Biochemist: The target is an HNH domain-containing protein, possibly just one domain of it: MTDKELDHYNKQQYKKMLAKIKEDSGCVDCGISNHIILDFDHIRDKKYNVSRMIHDGFSWKAIKKEIEKCEVVCANCHRIRTHNRLAG

The starting binder is a nanobody, numbered sequentially along its chain: QVQLVESGGGLVQAGGSLRLSCAASGSTSNILVMGWYRQAPGKQREVVATSRIGVGPQYADSVKGRFTISRDNDKNTVDLQMNNLKPEDTADYYCRAARRLSPGIYISYWGQGTQVTVSS

Computed backbone of the complex, before any changes:
Amino acid sequence: MTDKELDHYNKQQYKKMLAKIKEDSGCVDCGISNHIILDFDHIRDKKYNVSRMIHDGFSWKAIKKEIEKCEVVCANCHRIRTHNRLAG
Amino acid sequence: QVQLVESGGGLVQAGGSLRLSCAASGSTSNILVMGWYRQAPGKQREVVATSRIGVGPQYADSVKGRFTISRDNDKNTVDLQMNNLKPEDTADYYCRAARRLSPGIYISYWGQGTQVTVSS
Repeated sequence: MTDKELDHYNKQQYKKMLAKIKEDSGCVDCGISNHIILDFDHIRDKKYNVSRMIHDGFSWKAIKKEIEKCEVVCANCHRIRTHNRLAG
Repeated sequence: QVQLVESGGGLVQAGGSLRLSCAASGSTSNILVMGWYRQAPGKQREVVATSRIGVGPQYADSVKGRFTISRDNDKNTVDLQMNNLKPEDTADYYCRAARRLSPGIYISYWGQGTQVTVSS
């Protein structure tokens, strides 16, 4: 397996692992479980955008550490949470 | 693994009352959210009422003032008192528990549902 093939394999595995984490959690606020519409919403100390970390070449350990700062929410609930934080 | 068992559904006349009960069993430590959700035929499941640790109860606008959620964290139960029922409340009602396994890692569990039918 070439280095390029191994990198591609790891990225695909990490995508599957993220999808499962999202599906198992469901949206913390509303409970919808379709991972396609689920985001990681930071509740503290955001350092990275979790959705980009796989593409940017981060290790699984780094991705998991960032996820520890998050709750899984659907796009609608994420927008509501963001609005409420800006309002105060 | 958490198992959720709902009870209390049935047929009731408009204006009447029902109390739904849900009990969680199995690995019930660190349940963050318990709540009630409903799905009418041909519609998407919607939140009815939730109880999250550290936050007061939350209700859908359509049920505020009529429904009351109550949660017993020691028994891992969540009840929904439904008063002044309307035909629009007819749906399958589902209990949900969201359990935190570790920081950032959550699992949702769902009950099998209990039918509420409100006749005019």

How does it sit?

Structural biologist: Every structure and change in binding here is computed rather than measured. The binder's CDR3 lies along a target helix and the following loop. Binder Y106 and S108 pair backbones with target S25 and D24, while binder R96 hydrogen-bonds to the backbone of target C27 and V28. Binder P103 and I105 rest against target E68 and I21. In CDR2, R52 forms a salt bridge with target E71, close to the like-charged target R81. Framework Y37 and W110 cover target C30 and G31.

Biochemist: I'm deciding whether to order A to L at position 98 with I to Y at 107, both in CDR3. Better or worse than the start?

Structural biologist: Far better, by prediction, so this becomes the running best. A98 has no stable contact, whereas L98 reaches target S25 and V28. Y107 lies against target D24, which I107 only grazes. Both plausibly bury more surface, though binder R96 and Y106 give up some packing.

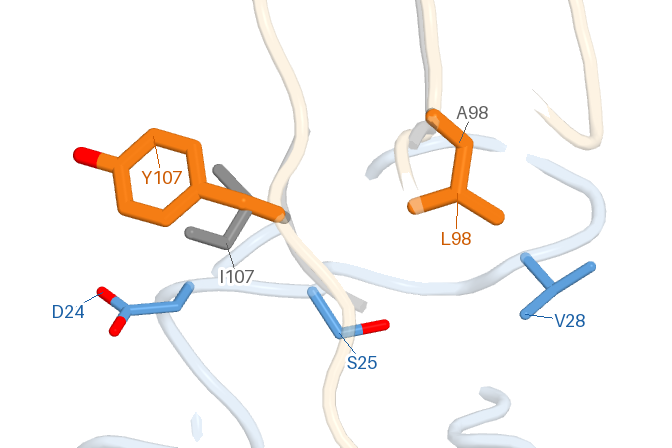
Substitutions at 98 and 107 beside target D24, S25 and V28, with old side chains gray, new ones orange and target residues blue. In every panel, a dashed line is a polar contact in that particular model; the description keeps to bonds found in a majority of the models.

Biochemist: Is binding better after G to S at 104 and S to F at 108?

Structural biologist: No, it's predicted to be far worse, with no reliable placement. Binder G104 skims target I21, I67, E68 and C70, so a side chain may crowd them. Phenylalanine might also disturb the hydrogen bonds from 108 to target D24 and S25.

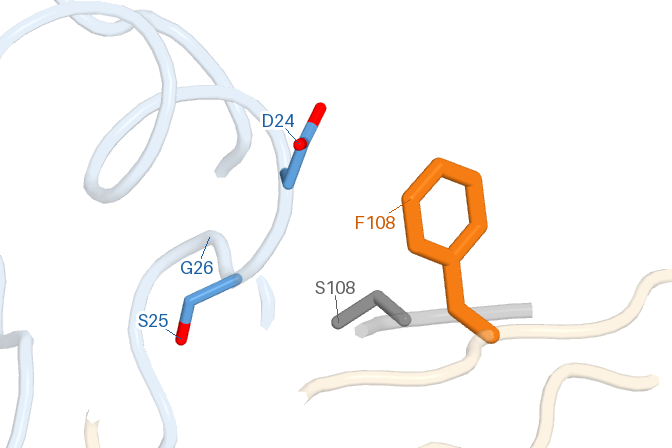
S to F at 108, near target D24, S25 and G26.

Biochemist: Do R to Y at 52, P to H at 103 and Y to L at 106 gain affinity?

Structural biologist: No, predicted affinity falls sharply and the pose is uncertain. Tyrosine cannot keep the salt bridge to target E71, but the residues touching target E68 and S25 change too, so the blame is unclear.

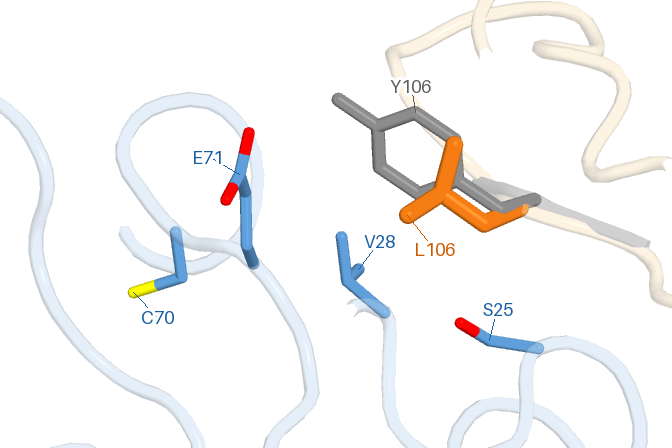
Y to L at 106, overlaid on the earlier pose near target S25, V28 and E71.

Biochemist: Does binding survive L to S at 32 and S to H at 108 intact?

Structural biologist: No, modelled binding weakens greatly, without a dependable pose. L32, in CDR1, only brushes target E71, while S108 hydrogen-bonds to target D24 and S25. These contacts don't settle which substitution hurts.

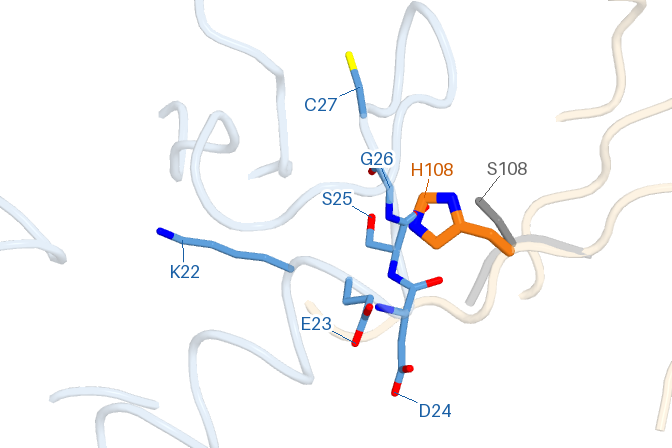
S to H at 108, overlaid on the earlier pose near target D24 and S25.

Biochemist: Would Y to F at 106 with S to N at 108 beat the running best?

Structural biologist: No, predicted binding drops steeply. Both backbone pairings persist, and F106 adds contact with target E71. However, binder 108 and R96 each lose a hydrogen bond to the backbone of target S25, which may contribute.

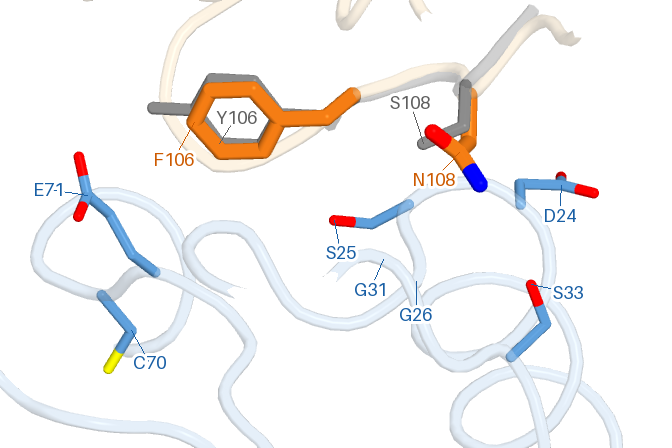
Substitutions at 106 and 108, near target D24, S25 and E71.

Biochemist: Is binding better after V to I at 33 and Y to H at 106?

Structural biologist: Better in the prediction, yes, making this the running best. In CDR1, the longer I33 meets target V28, which valine scarcely reaches, a sensible hydrophobic match. H106 keeps tyrosine's contacts with target S25. Their contributions can't be separated.

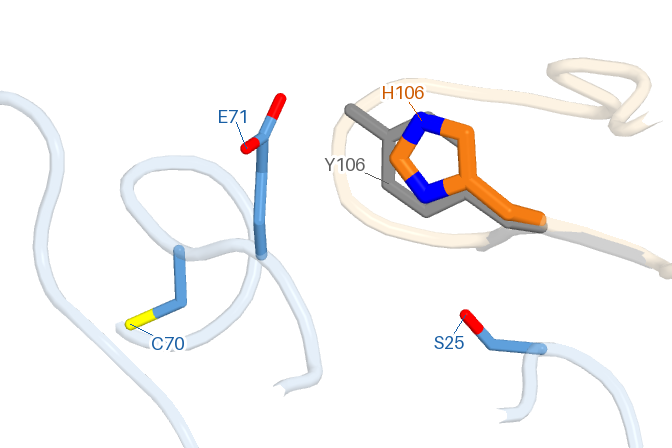
Y to H at 106, near target S25, C70 and E71.

Biochemist: Do S to A at 102 and S to Q at 108 gain affinity?

Structural biologist: No, computed affinity is about the same, so the running best stays. CDR3 position 102 makes no lasting contact either way. Q108 reaches target G31 and hydrogen-bonds to its backbone. Perhaps offsetting that, binder 108 and R96 lose their bonds to target S25, and binder I33 leaves target V28.

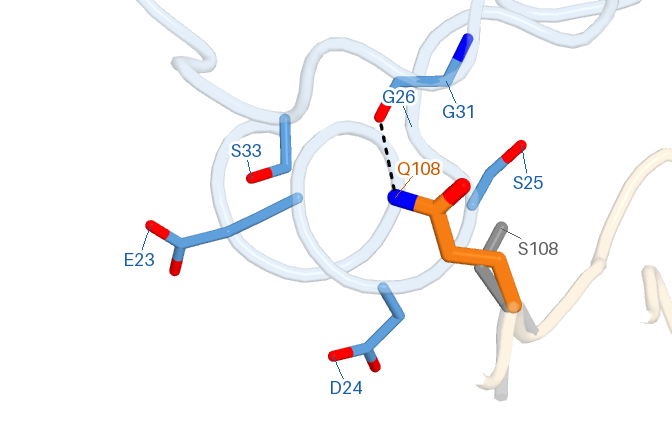
S to Q at 108, near target D24, S25 and G31.

Biochemist: Does binding survive those same two substitutions plus Y to K at 107?

Structural biologist: Yes, and it's predicted to improve, so all three enter the running best. Lysine is the only difference from the previous design. Where Y107 simply lies against target D24, K107 forms a salt bridge, so charge pairing likely explains the gain. Binder R96 also regains contact with target G31.

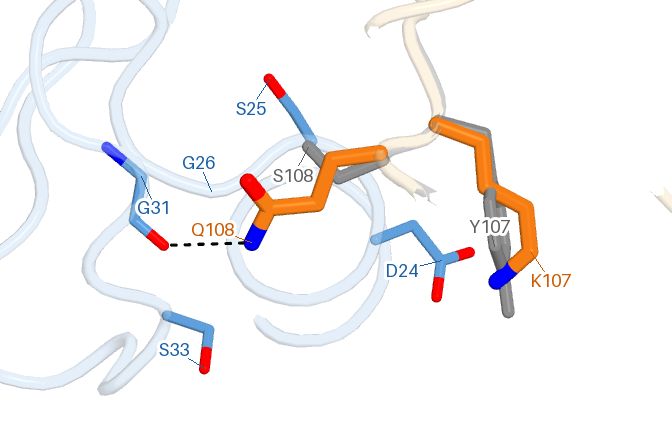
Substitutions at 107 and 108, near target D24, S25 and G31.

Biochemist: Should I order R to S at 52 with G to M at 104?

Structural biologist: The prediction is far worse, with no trustworthy pose. Serine gives up the salt bridge to target E71, and methionine adds bulk where glycine skims target I67, E68 and C70. Either could be responsible.

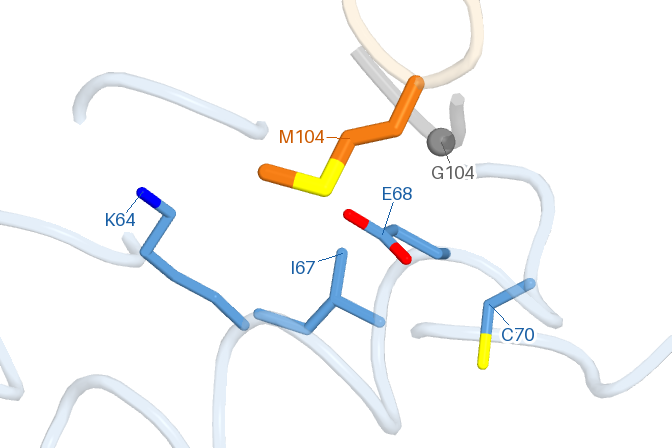
G to M at 104, near target I67, E68 and C70.

Biochemist: Is binding better after R to I at 96 and L to P at 98?

Structural biologist: No, it's expected to be much worse, and the placement is unresolved. Isoleucine's side chain cannot replace arginine's hydrogen bonds to target C27 and V28. Proline may distort CDR3 while sacrificing leucine's fit against target S25 and V28.

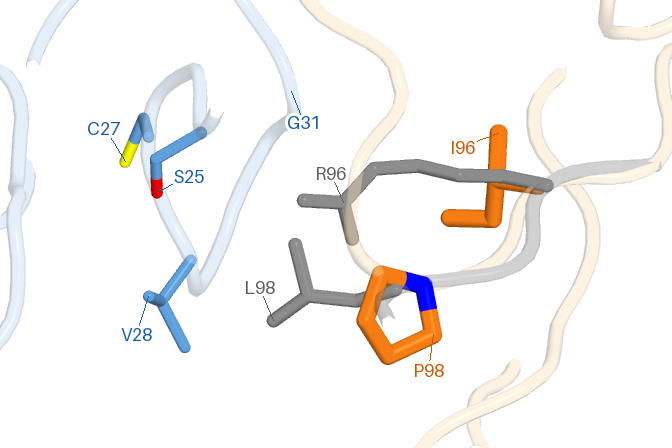
Substitutions at 96 and 98, overlaid on the earlier pose near target S25, C27 and V28.

Biochemist: Do R to Q at 52, L to F at 98 and G to L at 104 gain affinity?

Structural biologist: No, they greatly reduce predicted affinity. Q52 loses the bridge to target E71, while F98 keeps leucine's contacts. L104 touches target K64, I67 and E68, but binder I105 leaves target I21, suggesting that bulk displaces the loop.

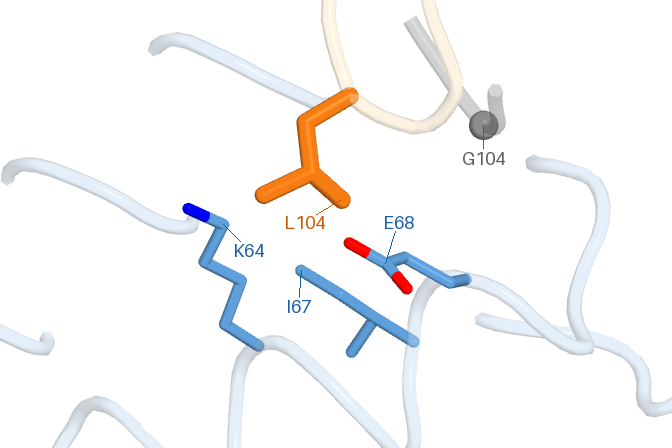
G to L at 104 near target K64, I67 and E68, with the old binder overlaid on the new pose.

Biochemist: Does binding survive R to T at 96 and P to R at 103?

Structural biologist: No, it weakens severely in the model, leaving no convincing pose. Threonine is probably too short to bond to target C27 and V28. Arginine might seem suited to target E68, but it removes a proline that may shape CDR3.

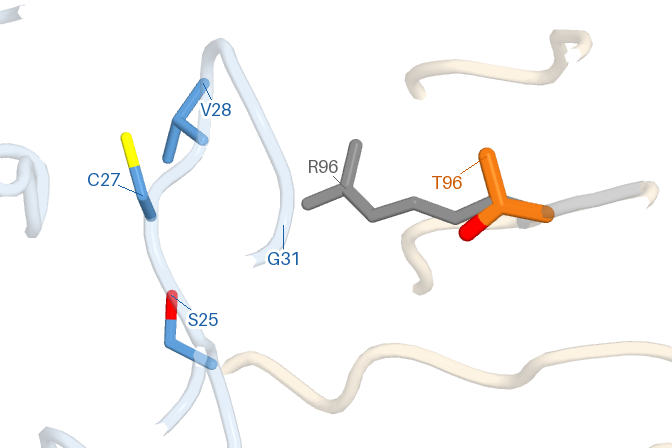
R to T at 96, overlaid on the earlier pose near target C27, V28 and G31.

Biochemist: Is H to L at 106 with Q to S at 108 better or worse than the running best?

Structural biologist: Worse; predicted binding drops. L106 preserves the contacts with target S25. S108 still pairs with target D24 but loses glutamine's contacts with S25 and G31, and binder R96 also leaves G31. That thinner coverage may matter.

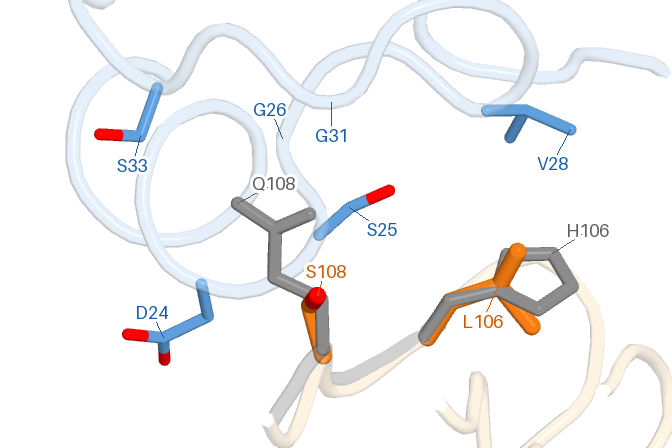
Substitutions at 106 and 108, near target D24, S25 and G31.

Biochemist: Is binding better after R to Y at 96, P to T at 103 and K to G at 107?

Structural biologist: No, the prediction is far worse and the pose unreliable. This replaces the arginine holding the target loop, the proline against target E68 and the lysine bridging to target D24, so no single cause stands out.

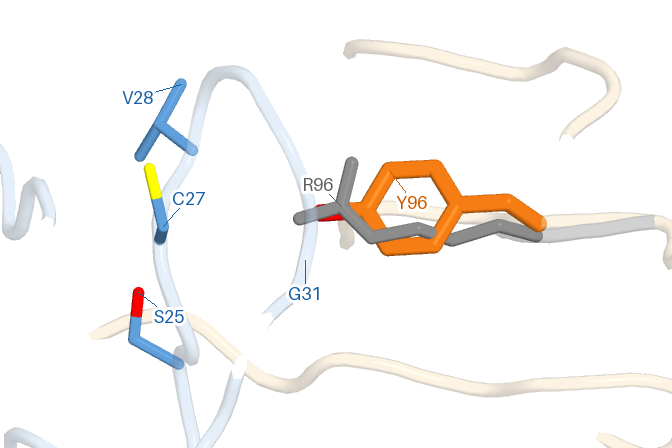
R to Y at 96, overlaid on the earlier pose near target C27, V28 and G31.

Biochemist: Do L to H at 98 and G to N at 104 gain affinity?

Structural biologist: No, computed affinity falls a long way. The more polar H98 keeps target S25 but loses V28. N104 meets target K64 and I67, while binder I105 loses target I21 and the K107 salt bridge breaks, again suggesting a displaced loop.

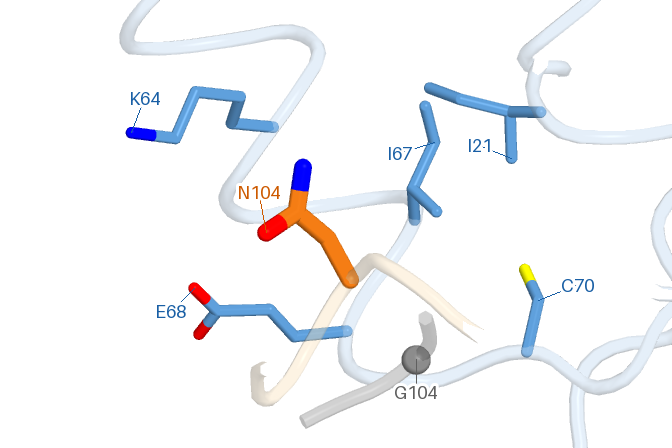
G to N at 104, near target I21, K64 and I67.

Biochemist: Does binding survive I to V at 105 and Q to H at 108?

Structural biologist: No, it's predicted to weaken greatly. The shorter V105 no longer reaches target I21, giving up a hydrophobic contact. H108 still pairs with target D24 and gains a bond to S25, but loses G31.

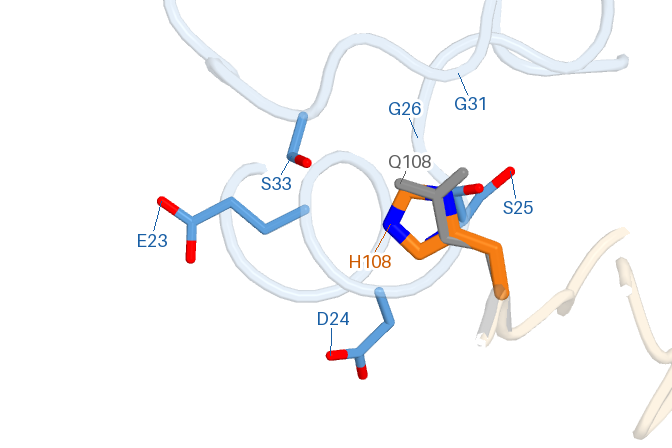
Q to H at 108, near target D24, S25 and G31.

Biochemist: Would L to T at 98 with P to Y at 103 be worth ordering?

Structural biologist: Modelled binding is far worse, with no clear placement. Threonine offers target V28 less hydrophobic surface, and tyrosine may fit poorly where proline meets target E68.

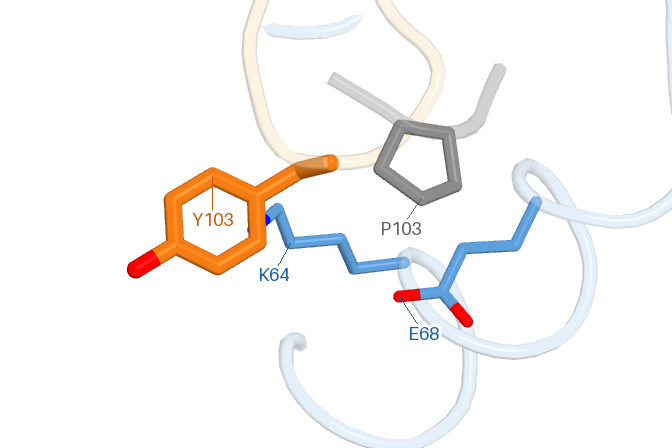
P to Y at 103, overlaid on the earlier pose near target K64 and E68.

Biochemist: Is binding better after L to I at 98 and P to T at 103?

Structural biologist: No, it's far worse by prediction. I98 keeps target V28 but loses S25, and T103 only grazes target K64 and E68. Binder H106 also loses its pairing with S25, so CDR3 seems to shift despite new hydrogen bonds elsewhere.

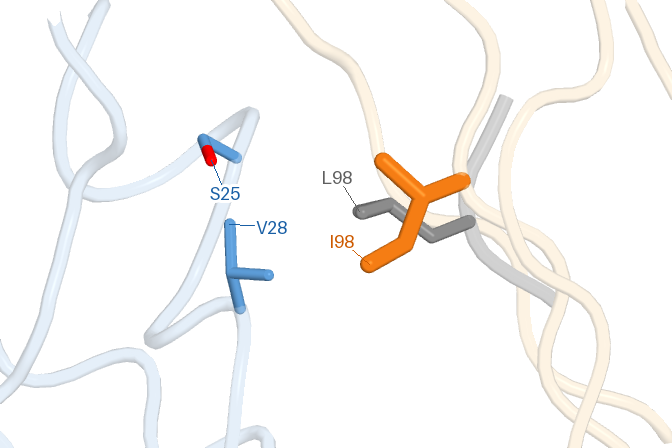
L to I at 98, near target S25 and V28.

Biochemist: Which design is best overall?

Structural biologist: The one carrying I33, L98, A102, H106, K107 and Q108, predicted to bind far better than the start, with a confidently modelled interface: QVQLVESGGGLVQAGGSLRLSCAASGSTSNILIMGWYRQAPGKQREVVATSRIGVGPQYADSVKGRFTISRDNDKNTVDLQMNNLKPEDTADYYCRALRRLAPGIHKQYWGQGTQVTVSS

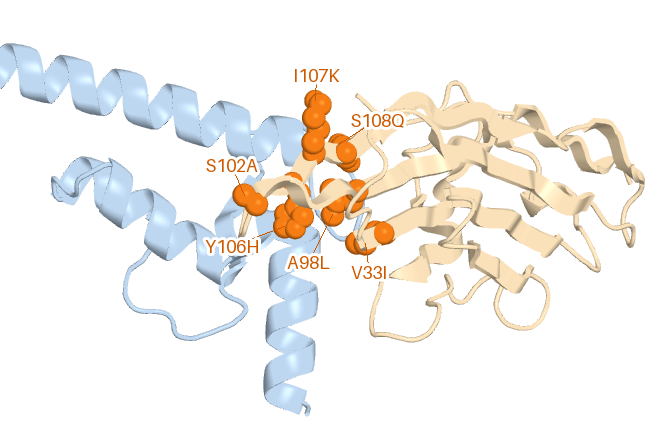
The final complex, with target pale blue, binder pale orange and substituted side chains as orange spheres.

Biochemist: What does this target want from a binder?

Structural biologist: The predictions favor a CDR3 whose backbone at 106 and 108 pairs with target S25 and D24. They favor lysine at 107 for target D24, leucine at 98 against S25 and V28, and isoleucine at 105 against I21. Histidine fits at 106 and glutamine at 108, though neither is shown to help alone. Arginines at 52 and 96 serve target E71 and the C27–V28 backbone, while framework Y37, V47 and W110 cover target C30 and G31.

They disfavor replacing either arginine, losing P103, adding a side chain at G104 or putting a ring at 108. Those substitutions always come with others, so each warning is an inference.